The target is a Zn-ribbon domain-containing OB-fold protein from Hyphomicrobiales.

Target sequence: MASLTEALDHQPETGAFWDALAQGRFLLRHCRTCERAHWYPRAVCPHCAGTDTEWREASGKGRIYSYSISRTVQPQYAIAYVTLAEGPTMMTNIVDGDLERIAIDAAVELAPGHSVEGTALPVFRLMCLERDED

Starting antibody Fv, with heavy and light chains each numbered sequentially: VH: QVELVQSGAEVKKPGESLKISCKGSGYTFTNSGIGWVRQAPGKGLEWMGEIDLYRNRIEYSPSFQGQVTISADKSISTAYLQWSSLKASDTAMYYCAREHLVYMTLRYWGQGTLVTVSS VL: DIALTQPASVSGSPGQSITISCTGTSNDNANMKYVSWYQQHPGKAPKLMIYEVSKRRSGVSNRFSGSKSGNTASLTISGLQAEDEADYYCSSVDTFGGIYVFGGGTKLTVL

This is the structural model for those sequences.
């Protein structure tokens, strides 16, 4: 998913997102007209075409909507669509976990992740909530 | 078995301080949140705030911001709700509840602590 | 900024079905994703019945069901029984702030 972060790097309006992510904070764009958040944090709302949008700090929590595990390369990696608690679904990588625990509807949270150049990346890891539901 | 046990009923005078407790057992205390809910006599439920023990964050309802302090001691699996100066209007039943941090729901509830503030 | 409105009371006869509504004042359907329903008998702590609009808590009878349409969530109780007589509260969450809000509560009377 290097292309996701590279696409965002070419859009000056996303600087606040990257600055916050470097501090462990996850921002989403929120439309004040239709009151929905969106991913691909563009200034124009994809739901209503409104331009009255703002940054809001998001929880960094979500659940796996769908996933794919690449098993033919080493190291193996997982790509997932994650539905964030705030509504939007985003494509990301699932890191720091046993790939066999990845499942639809599994709880995930924003995790530390960096490119080879040290740029923070919006990656997610499995939460350990299943142990809490004894 | 998940269980939340709250401290006993309190009778206080206006201006006095108070700290009530909620002890969790039967689960990993730090993998959830503890929310506090007020119910005045004959009235409905009001969410006061929470402590997210997984991320170490505290959130307050705007109606209670600055009115109470929420805290926890992880070493004894206990959350606290605290007033520095009680008012008669603080007379109510206070519940703690275990919050599910993703489903955003109050799954397990303590038995309640009745606080009566009168002169 | 969400507020939840419930009817003050509802009644039904044993064996009938009843529905309790919970209407948000915001047009933000994302906030109504996290609707929960709680049952509270007199002198008792509330009990979670339904979460995420329509998911039943383990151990809750399938007579209890939840749904939503637009900004209105509904709790439906079929095959009404005397022990269903209680106060029922809905809740939802402003996801950006993590702020829970309860409805005003509905007293269900079984006639």
């Amino acid at each position: 998913m290097a292309s996701l972060t590279e696409a965002l790097d070419h859009q000056p309006e996303t600087g606040a997102f990257w600055d916050a992510l470097a501090q462990g904070r996850f921002l989403l764009r929120h439309c004040r007209t239709c009151e929905r958040a969106h991913w691909y944090p563009r200034a124009v709302c994809p739901h209503c075409a409104g331009t009255d949008t703002e940054w809001r700090e998001a929880s960094g929590k979500g659940r796996i909507y769908s996933y794919s595990i690449s098993r033919t390369v080493q190291p193996q990696y997982a790509i997932a669509y994650v539905t964030l608690a705030e509504g939007p679904t985003m494509m990301t990588n699932i890191v720091d976990g046993d790939l066999e625990r990845i499942a639809i509807d599994a709880a995930v949270e924003l995790a530390p992740g960096h490119s080879v150049e040290g740029t923070a990346l919006p990656v997610f890891r499995l939460m350990c909530l299943e142990r809490d539901e004894d | 078995q998940v269980e939340l046990v709250q401290s006993g009923a309190e009778v206080k005078k206006p201006g006095e301080s108070l700290k009530i407790s909620c002890k969790g057992s039967g689960y990993t205390f730090t993998n959830s949140g503890i929310g506090w809910v007020r119910q005045a006599p004959g009235k409905g439920l009001e969410w006061m705030g929470e402590i997210d023990l997984y991320r170490n964050r505290i959130e307050y309802s705007p109606s209670f911001q600055g009115q109470v302090t929420i805290s926890a001691d992880k070493s004894i699996s206990t959350a606290y709700l605290q007033w520095s100066s009680l008012k008669a209007s603080d007379t109510a039943m206070y519940y703690c509840a275990r919050e599910h941090l993703v489903y955003m729901t109050l799954r397990y509830w303590g038995q309640g602590t009745l606080v009566t503030v009168s002169s | 900024d969400i507020a939840l409105t419930q009817p003050a009371s509802v009644s039904g006869s044993p064996g009938q079905s009843i529905t309790i509504s919970c209407t948000g004042t915001s047009n933000d359907n994302a906030n109504m994703k996290y609707v929960s329903w709680y049952q509270q008998h007199p002198g008792k702590a509330p009990k979670l019945m339904i979460y995420e609009v329509s998911k039943r808590r383990s151990g809750v009878s399938n007579r209890f069901s939840g749904s939503k349409s637009g900004n209105t969530a509904s709790l439906t109780i079929s095959g009404l029984q005397a022990e269903d007589e209680a106060d029922y509260y809905c809740s939802s969450v402003d996801t950006f702030g993590g702020i829970y809000v309860f409805g005003g509560g509905t007293k269900l009377t079984v006639l």

All structures and binding outcomes here are computed predictions, untested by experiment.

Are light Y34->M and F96->Y together beneficial, detrimental or neutral?

Strongly detrimental in prediction, so the starting design remains the reference. There, light Y34 hydrogen-bonds to the backbone of target A85, and light F96 nestles among target L28, H30, A37, R56, E57, A58 and E86. The variant has no reliable pose, and neither substitution can be singled out.

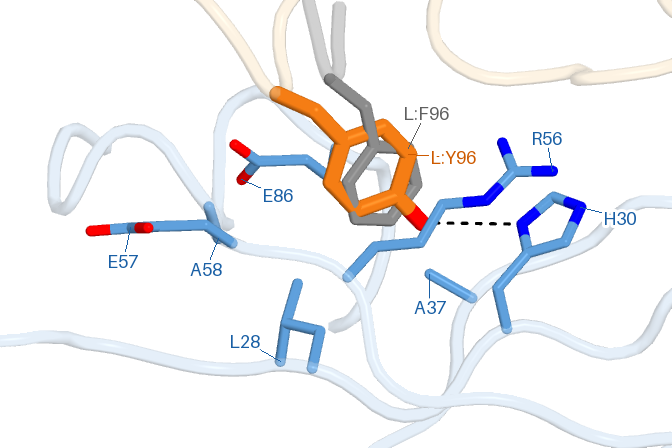
Light F96->Y among target residues including L28, H30 and R56, with the old side chain gray, the new one orange and the target's residues blue. Throughout, dashed lines are the polar contacts of just the one model drawn; only those that persist from model to model count as bonds in the text.

Would heavy N31->R and H100->M strengthen the grip on the target?

No, the predicted grip is far weaker. Both original residues only graze target L129, which does little to explain why the variant cannot be placed with confidence.

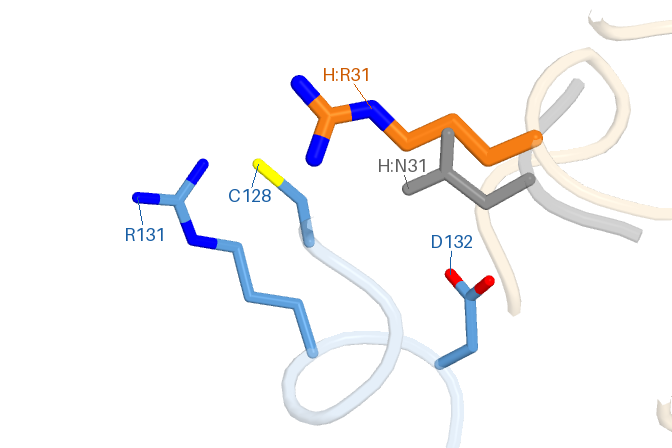
Heavy N31->R, overlaid on the reference pose, near target C128, R131 and D132.

Do heavy R55->W and light Y34->M give better affinity than the reference has?

No, predicted affinity is much poorer, and the pose is uncertain. Heavy R55, in CDR-H2, forms a salt bridge with target E109 and a hydrogen bond to the backbone of target S59. Tryptophan lacks its charge, and methionine lacks the hydroxyl of light Y34, so either may contribute.

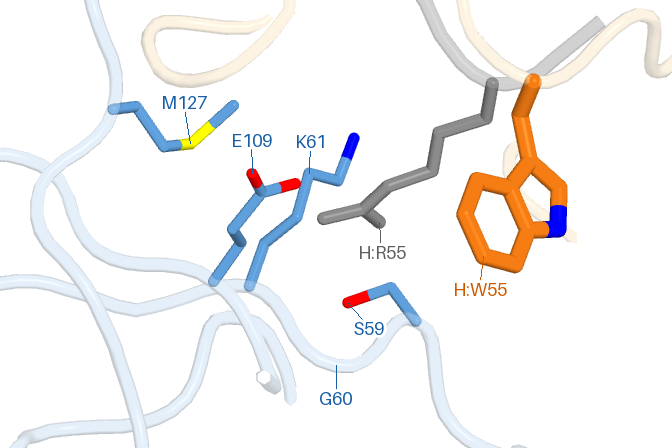
Heavy R55->W, overlaid on the reference pose, near target S59, K61 and E109.

Could light T95->V weaken the interaction?

Unlikely; it is predicted to strengthen it, and this variant becomes the reference. In CDR-L3, threonine rests against target A85 and E86, while valine keeps only E86. Elsewhere, heavy Y27 and R98 now meet target E130 and heavy N31 meets target L129, though heavy R107 loses its salt bridge to target E133. The local contacts do not explain the gain.

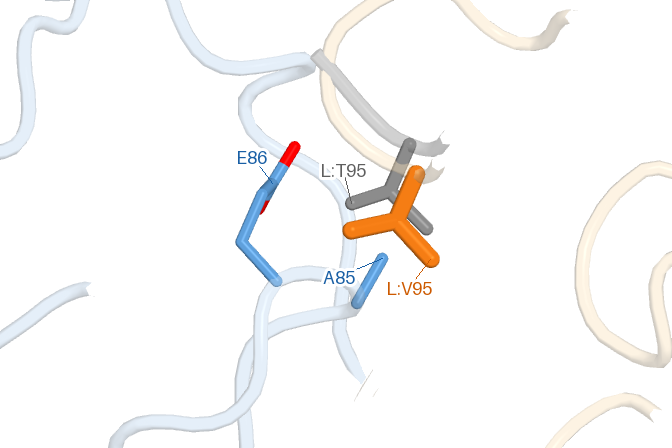
Light T95->V beside target A85 and E86.

Which label fits heavy N31->M with R55->L: beneficial, detrimental or neutral?

Detrimental, by a wide computed margin and with no dependable pose. Heavy N31 hydrogen-bonds to the backbone of target C128, and heavy R55 engages target S59 and E109. Hydrophobic side chains cannot supply these polar links, which may account for the loss.

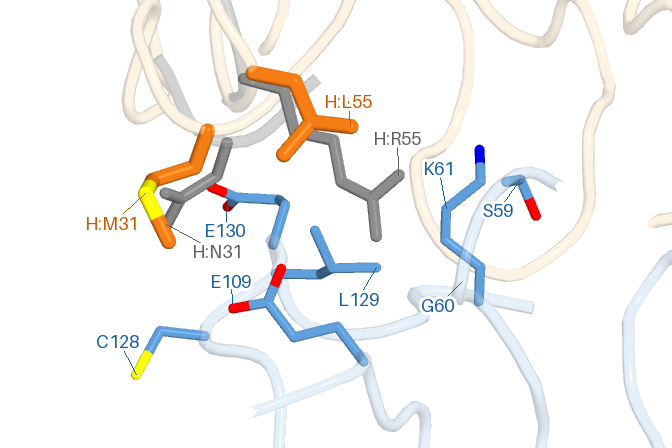
Heavy R55->L and N31->M, overlaid on the reference pose, near target S59, E109 and C128.

Would light Y34->N tighten the binder's hold?

No, the modelled hold is far weaker, and no convincing pose emerges. This trial isolates the CDR-L1 tyrosine that bonds to the backbone of target A85. Asparagine can also form hydrogen bonds, but is probably too short to stand in for it.

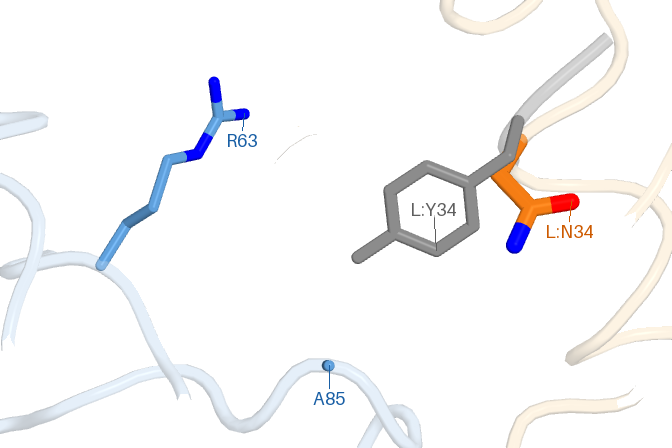
Light Y34->N near target R63 and A85.

Does heavy R107->Y improve on the reference's affinity?

No, computed affinity falls sharply. This CDR-H3 arginine forms a salt bridge with target D132, in the acidic tail. The tyrosine variant has no trustworthy pose, but losing a positive charge there is a plausible cause.

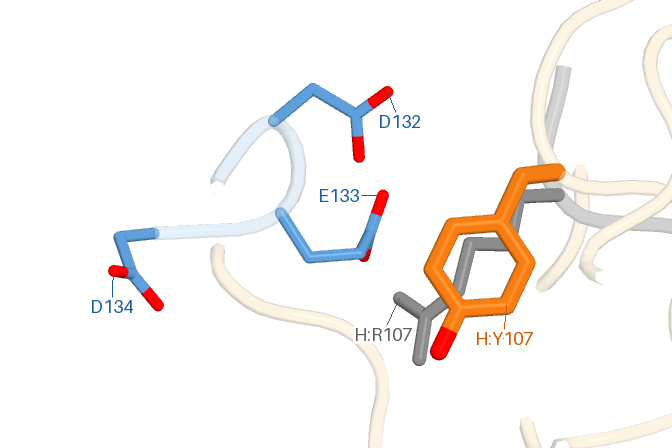
Heavy R107->Y beside target D132, E133 and D134.

Could heavy R107->E and light F96->L weaken binding?

Yes, predicted binding is much weaker, with the pose left unsettled. Glutamate puts a like charge where arginine pairs with target D132. Leucine offers less surface than the phenylalanine ring lying against target H30, A37 and R56. Either substitution could be costly.

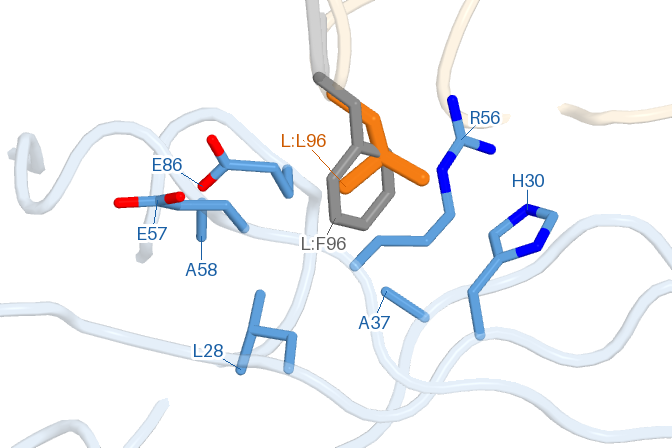
Light F96->L, overlaid on the reference pose, among target residues including H30, A37 and R56.

Is heavy Y108->M beneficial, detrimental or neutral?

Neutral in prediction, so the reference keeps its tyrosine. At the end of CDR-H3, that residue only brushes target E133, and methionine only brushes target D134. Little seems to be gained or lost.

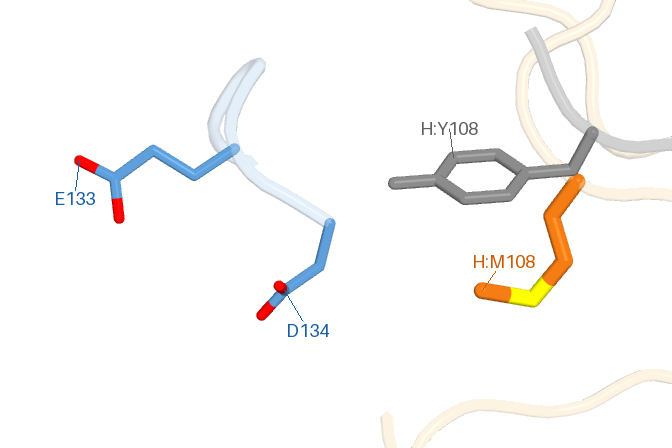
Heavy Y108->M near target E133 and D134.

Would heavy T105->N and light Y51->H strengthen the grip?

Yes, predicted binding is stronger, and both enter the reference. Neither original residue makes lasting contact with the target. Now heavy N105, in CDR-H3, hydrogen-bonds to target D132, and light H51, in the framework, to target D134. Heavy N31 and H100 also gain bonds to the backbone of target E130. Firmer anchoring of the tail probably helps, though the credit cannot be divided.

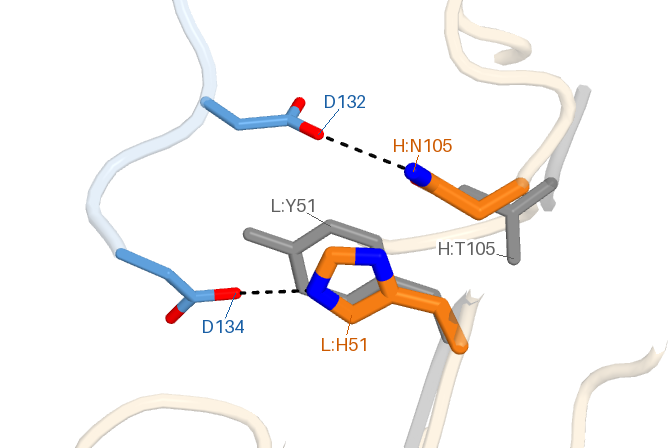
Light Y51->H and heavy T105->N with target D132 and D134.

Do heavy R107->H and light E52->D give better affinity than the reference?

No, expected affinity is far poorer. Histidine still touches target D132 and bonds to its backbone, but arginine's salt bridges to target D132 and D134 disappear. Light D52 preserves the salt bridge to target R63. The lost charge is the likelier cause, in keeping with heavy R107->Y.

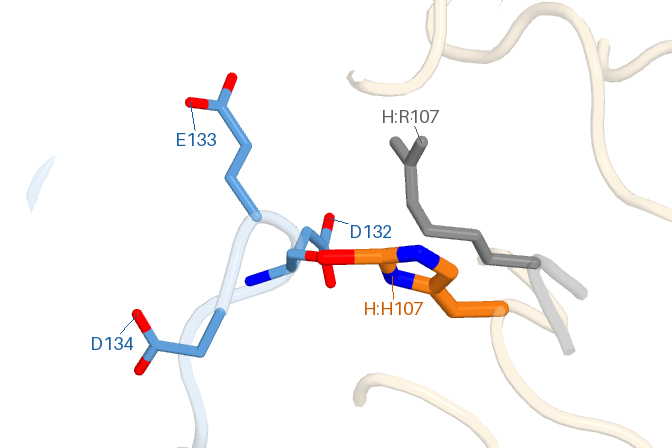
Heavy R107->H beside target D132, E133 and D134.

Could heavy V102->I and Y103->K weaken the interaction?

Yes, it is predicted to weaken greatly. In CDR-H3, V102 fits against target K61, R63, A107 and L129, while heavy Y103 lies against target R63 and D132 and bonds to the backbone of target D105. Isoleucine may crowd its site and lysine may repel target R63, but there is no reliable pose to check.

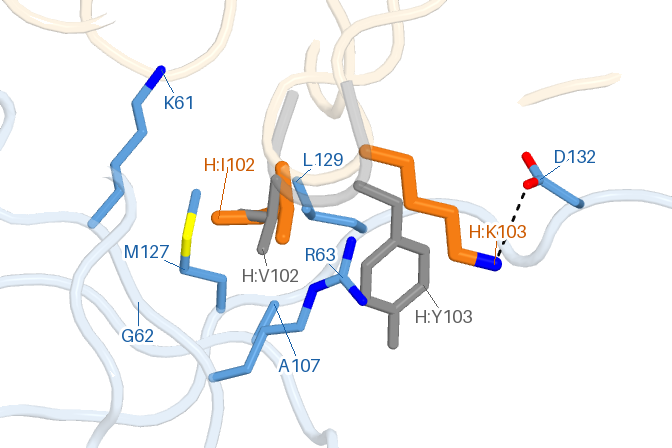
Heavy V102->I and Y103->K among target residues including K61, R63, A107 and L129.

Is pairing heavy R55->K with light V95->T beneficial, detrimental or neutral?

Detrimental, as modelled. Lysine keeps the salt bridge to target E109 but loses arginine's contacts with target S59 and K61, and heavy N31 loses its backbone bond to target E130. Light position 95 touches target A85 and E86 either way. Charge alone may not suffice at heavy position 55, although this trial does not isolate it.

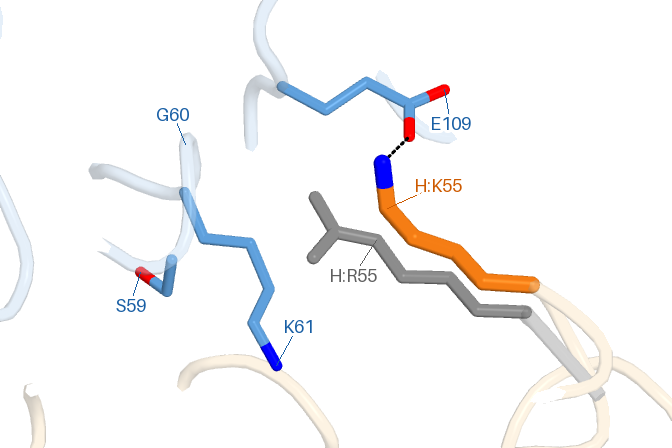
Heavy R55->K near target S59, K61 and E109.

Would heavy L101->Q and light N29->E firm up the grip?

No, the computed grip is much weaker. Glutamine retains the backbone bond to target K61 but gives up leucine's packing against target L129, and heavy N105 loses its bond to target D132. Light N29 has no stable contact, and glutamate merely skims target E35 and R36. The lost hydrophobic contact may be part of the cost.

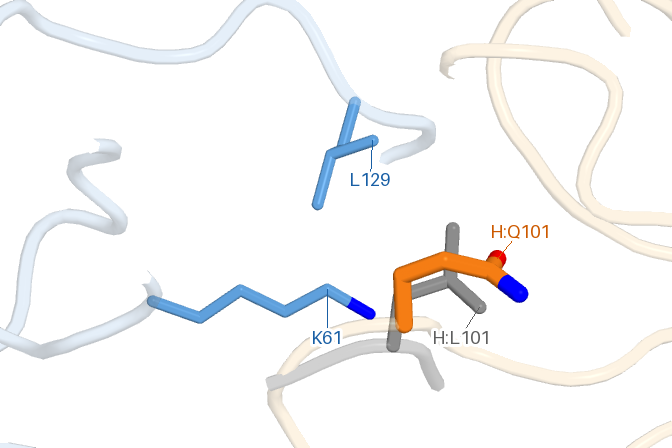
Heavy L101->Q with target K61 and L129.

Do heavy N31->D and H100->N raise affinity above the reference's?

No, predicted affinity is far lower, and the pose is doubtful. In the reference, both residues touch target L129 and bond to the backbone of target E130. Aspartate brings negative charge toward an acidic stretch, and asparagine lacks histidine's ring, so either might disturb the fit.

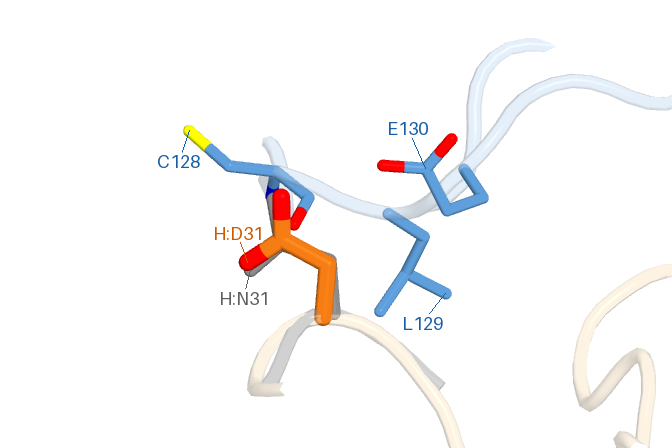
Heavy N31->D, overlaid on the reference pose, near target C128, L129 and E130.

Could light S26->H and V95->T weaken the interaction?

Unlikely; together they are expected to strengthen it, and both join the reference. In CDR-L1, histidine rests against target E35, which serine hardly reaches, while threonine keeps valine's contacts with target A85 and E86. Along the tail, heavy R107 and Y108 gain contacts as light H51 and S58 lose their bonds to target D134. Histidine is a plausible contributor, but is not tested alone.

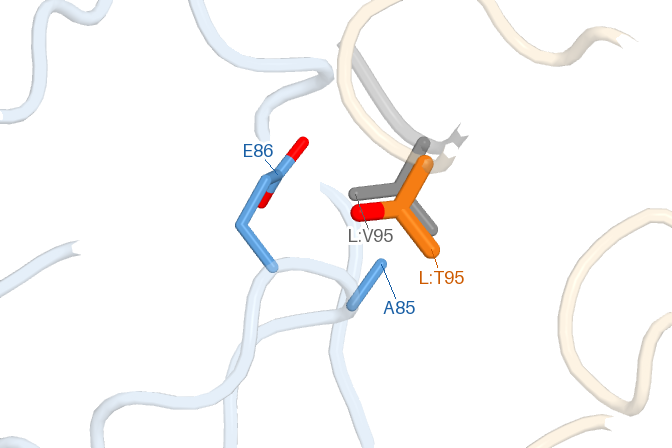
Light V95->T beside target A85 and E86.

Which design is best overall?

It carries heavy T105->N, light S26->H and light Y51->H, with light position 95 back at threonine. It is predicted to bind far better than the start, with a confidently modelled interface.

Its sequence: VH: QVELVQSGAEVKKPGESLKISCKGSGYTFTNSGIGWVRQAPGKGLEWMGEIDLYRNRIEYSPSFQGQVTISADKSISTAYLQWSSLKASDTAMYYCAREHLVYMNLRYWGQGTLVTVSS VL: DIALTQPASVSGSPGQSITISCTGTHNDNANMKYVSWYQQHPGKAPKLMIHEVSKRRSGVSNRFSGSKSGNTASLTISGLQAEDEADYYCSSVDTFGGIYVFGGGTKLTVL

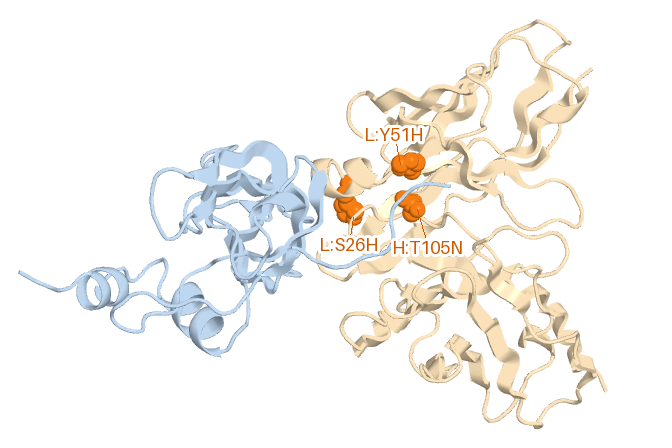
The final complex, with the target pale blue, the binder pale orange and side chains that differ from the start as orange spheres.

What does this target want from a binder?

Along the target's acidic tail, from E130 to D134, the predictions favor positive charge and hydrogen bonding: arginine at heavy 107, supported by heavy N31, H100 and N105. They also favor hydrophobic heavy L101 and V102 against target L129, aromatic heavy Y103 and acidic light E52 at target R63, and heavy R55 spanning target S59 and E109. The best light chain keeps Y34, seats aromatic F96 near target L28 and H30, and has histidines at 26 and 51.

The clearest substitutions to avoid are heavy R107->Y and light Y34->N, each predicted to be very costly alone. Paired substitutions also caution, less specifically, against placing acids near the tail, swapping polar anchors for hydrophobic residues, and reshaping heavy 101 to 103 or light 96.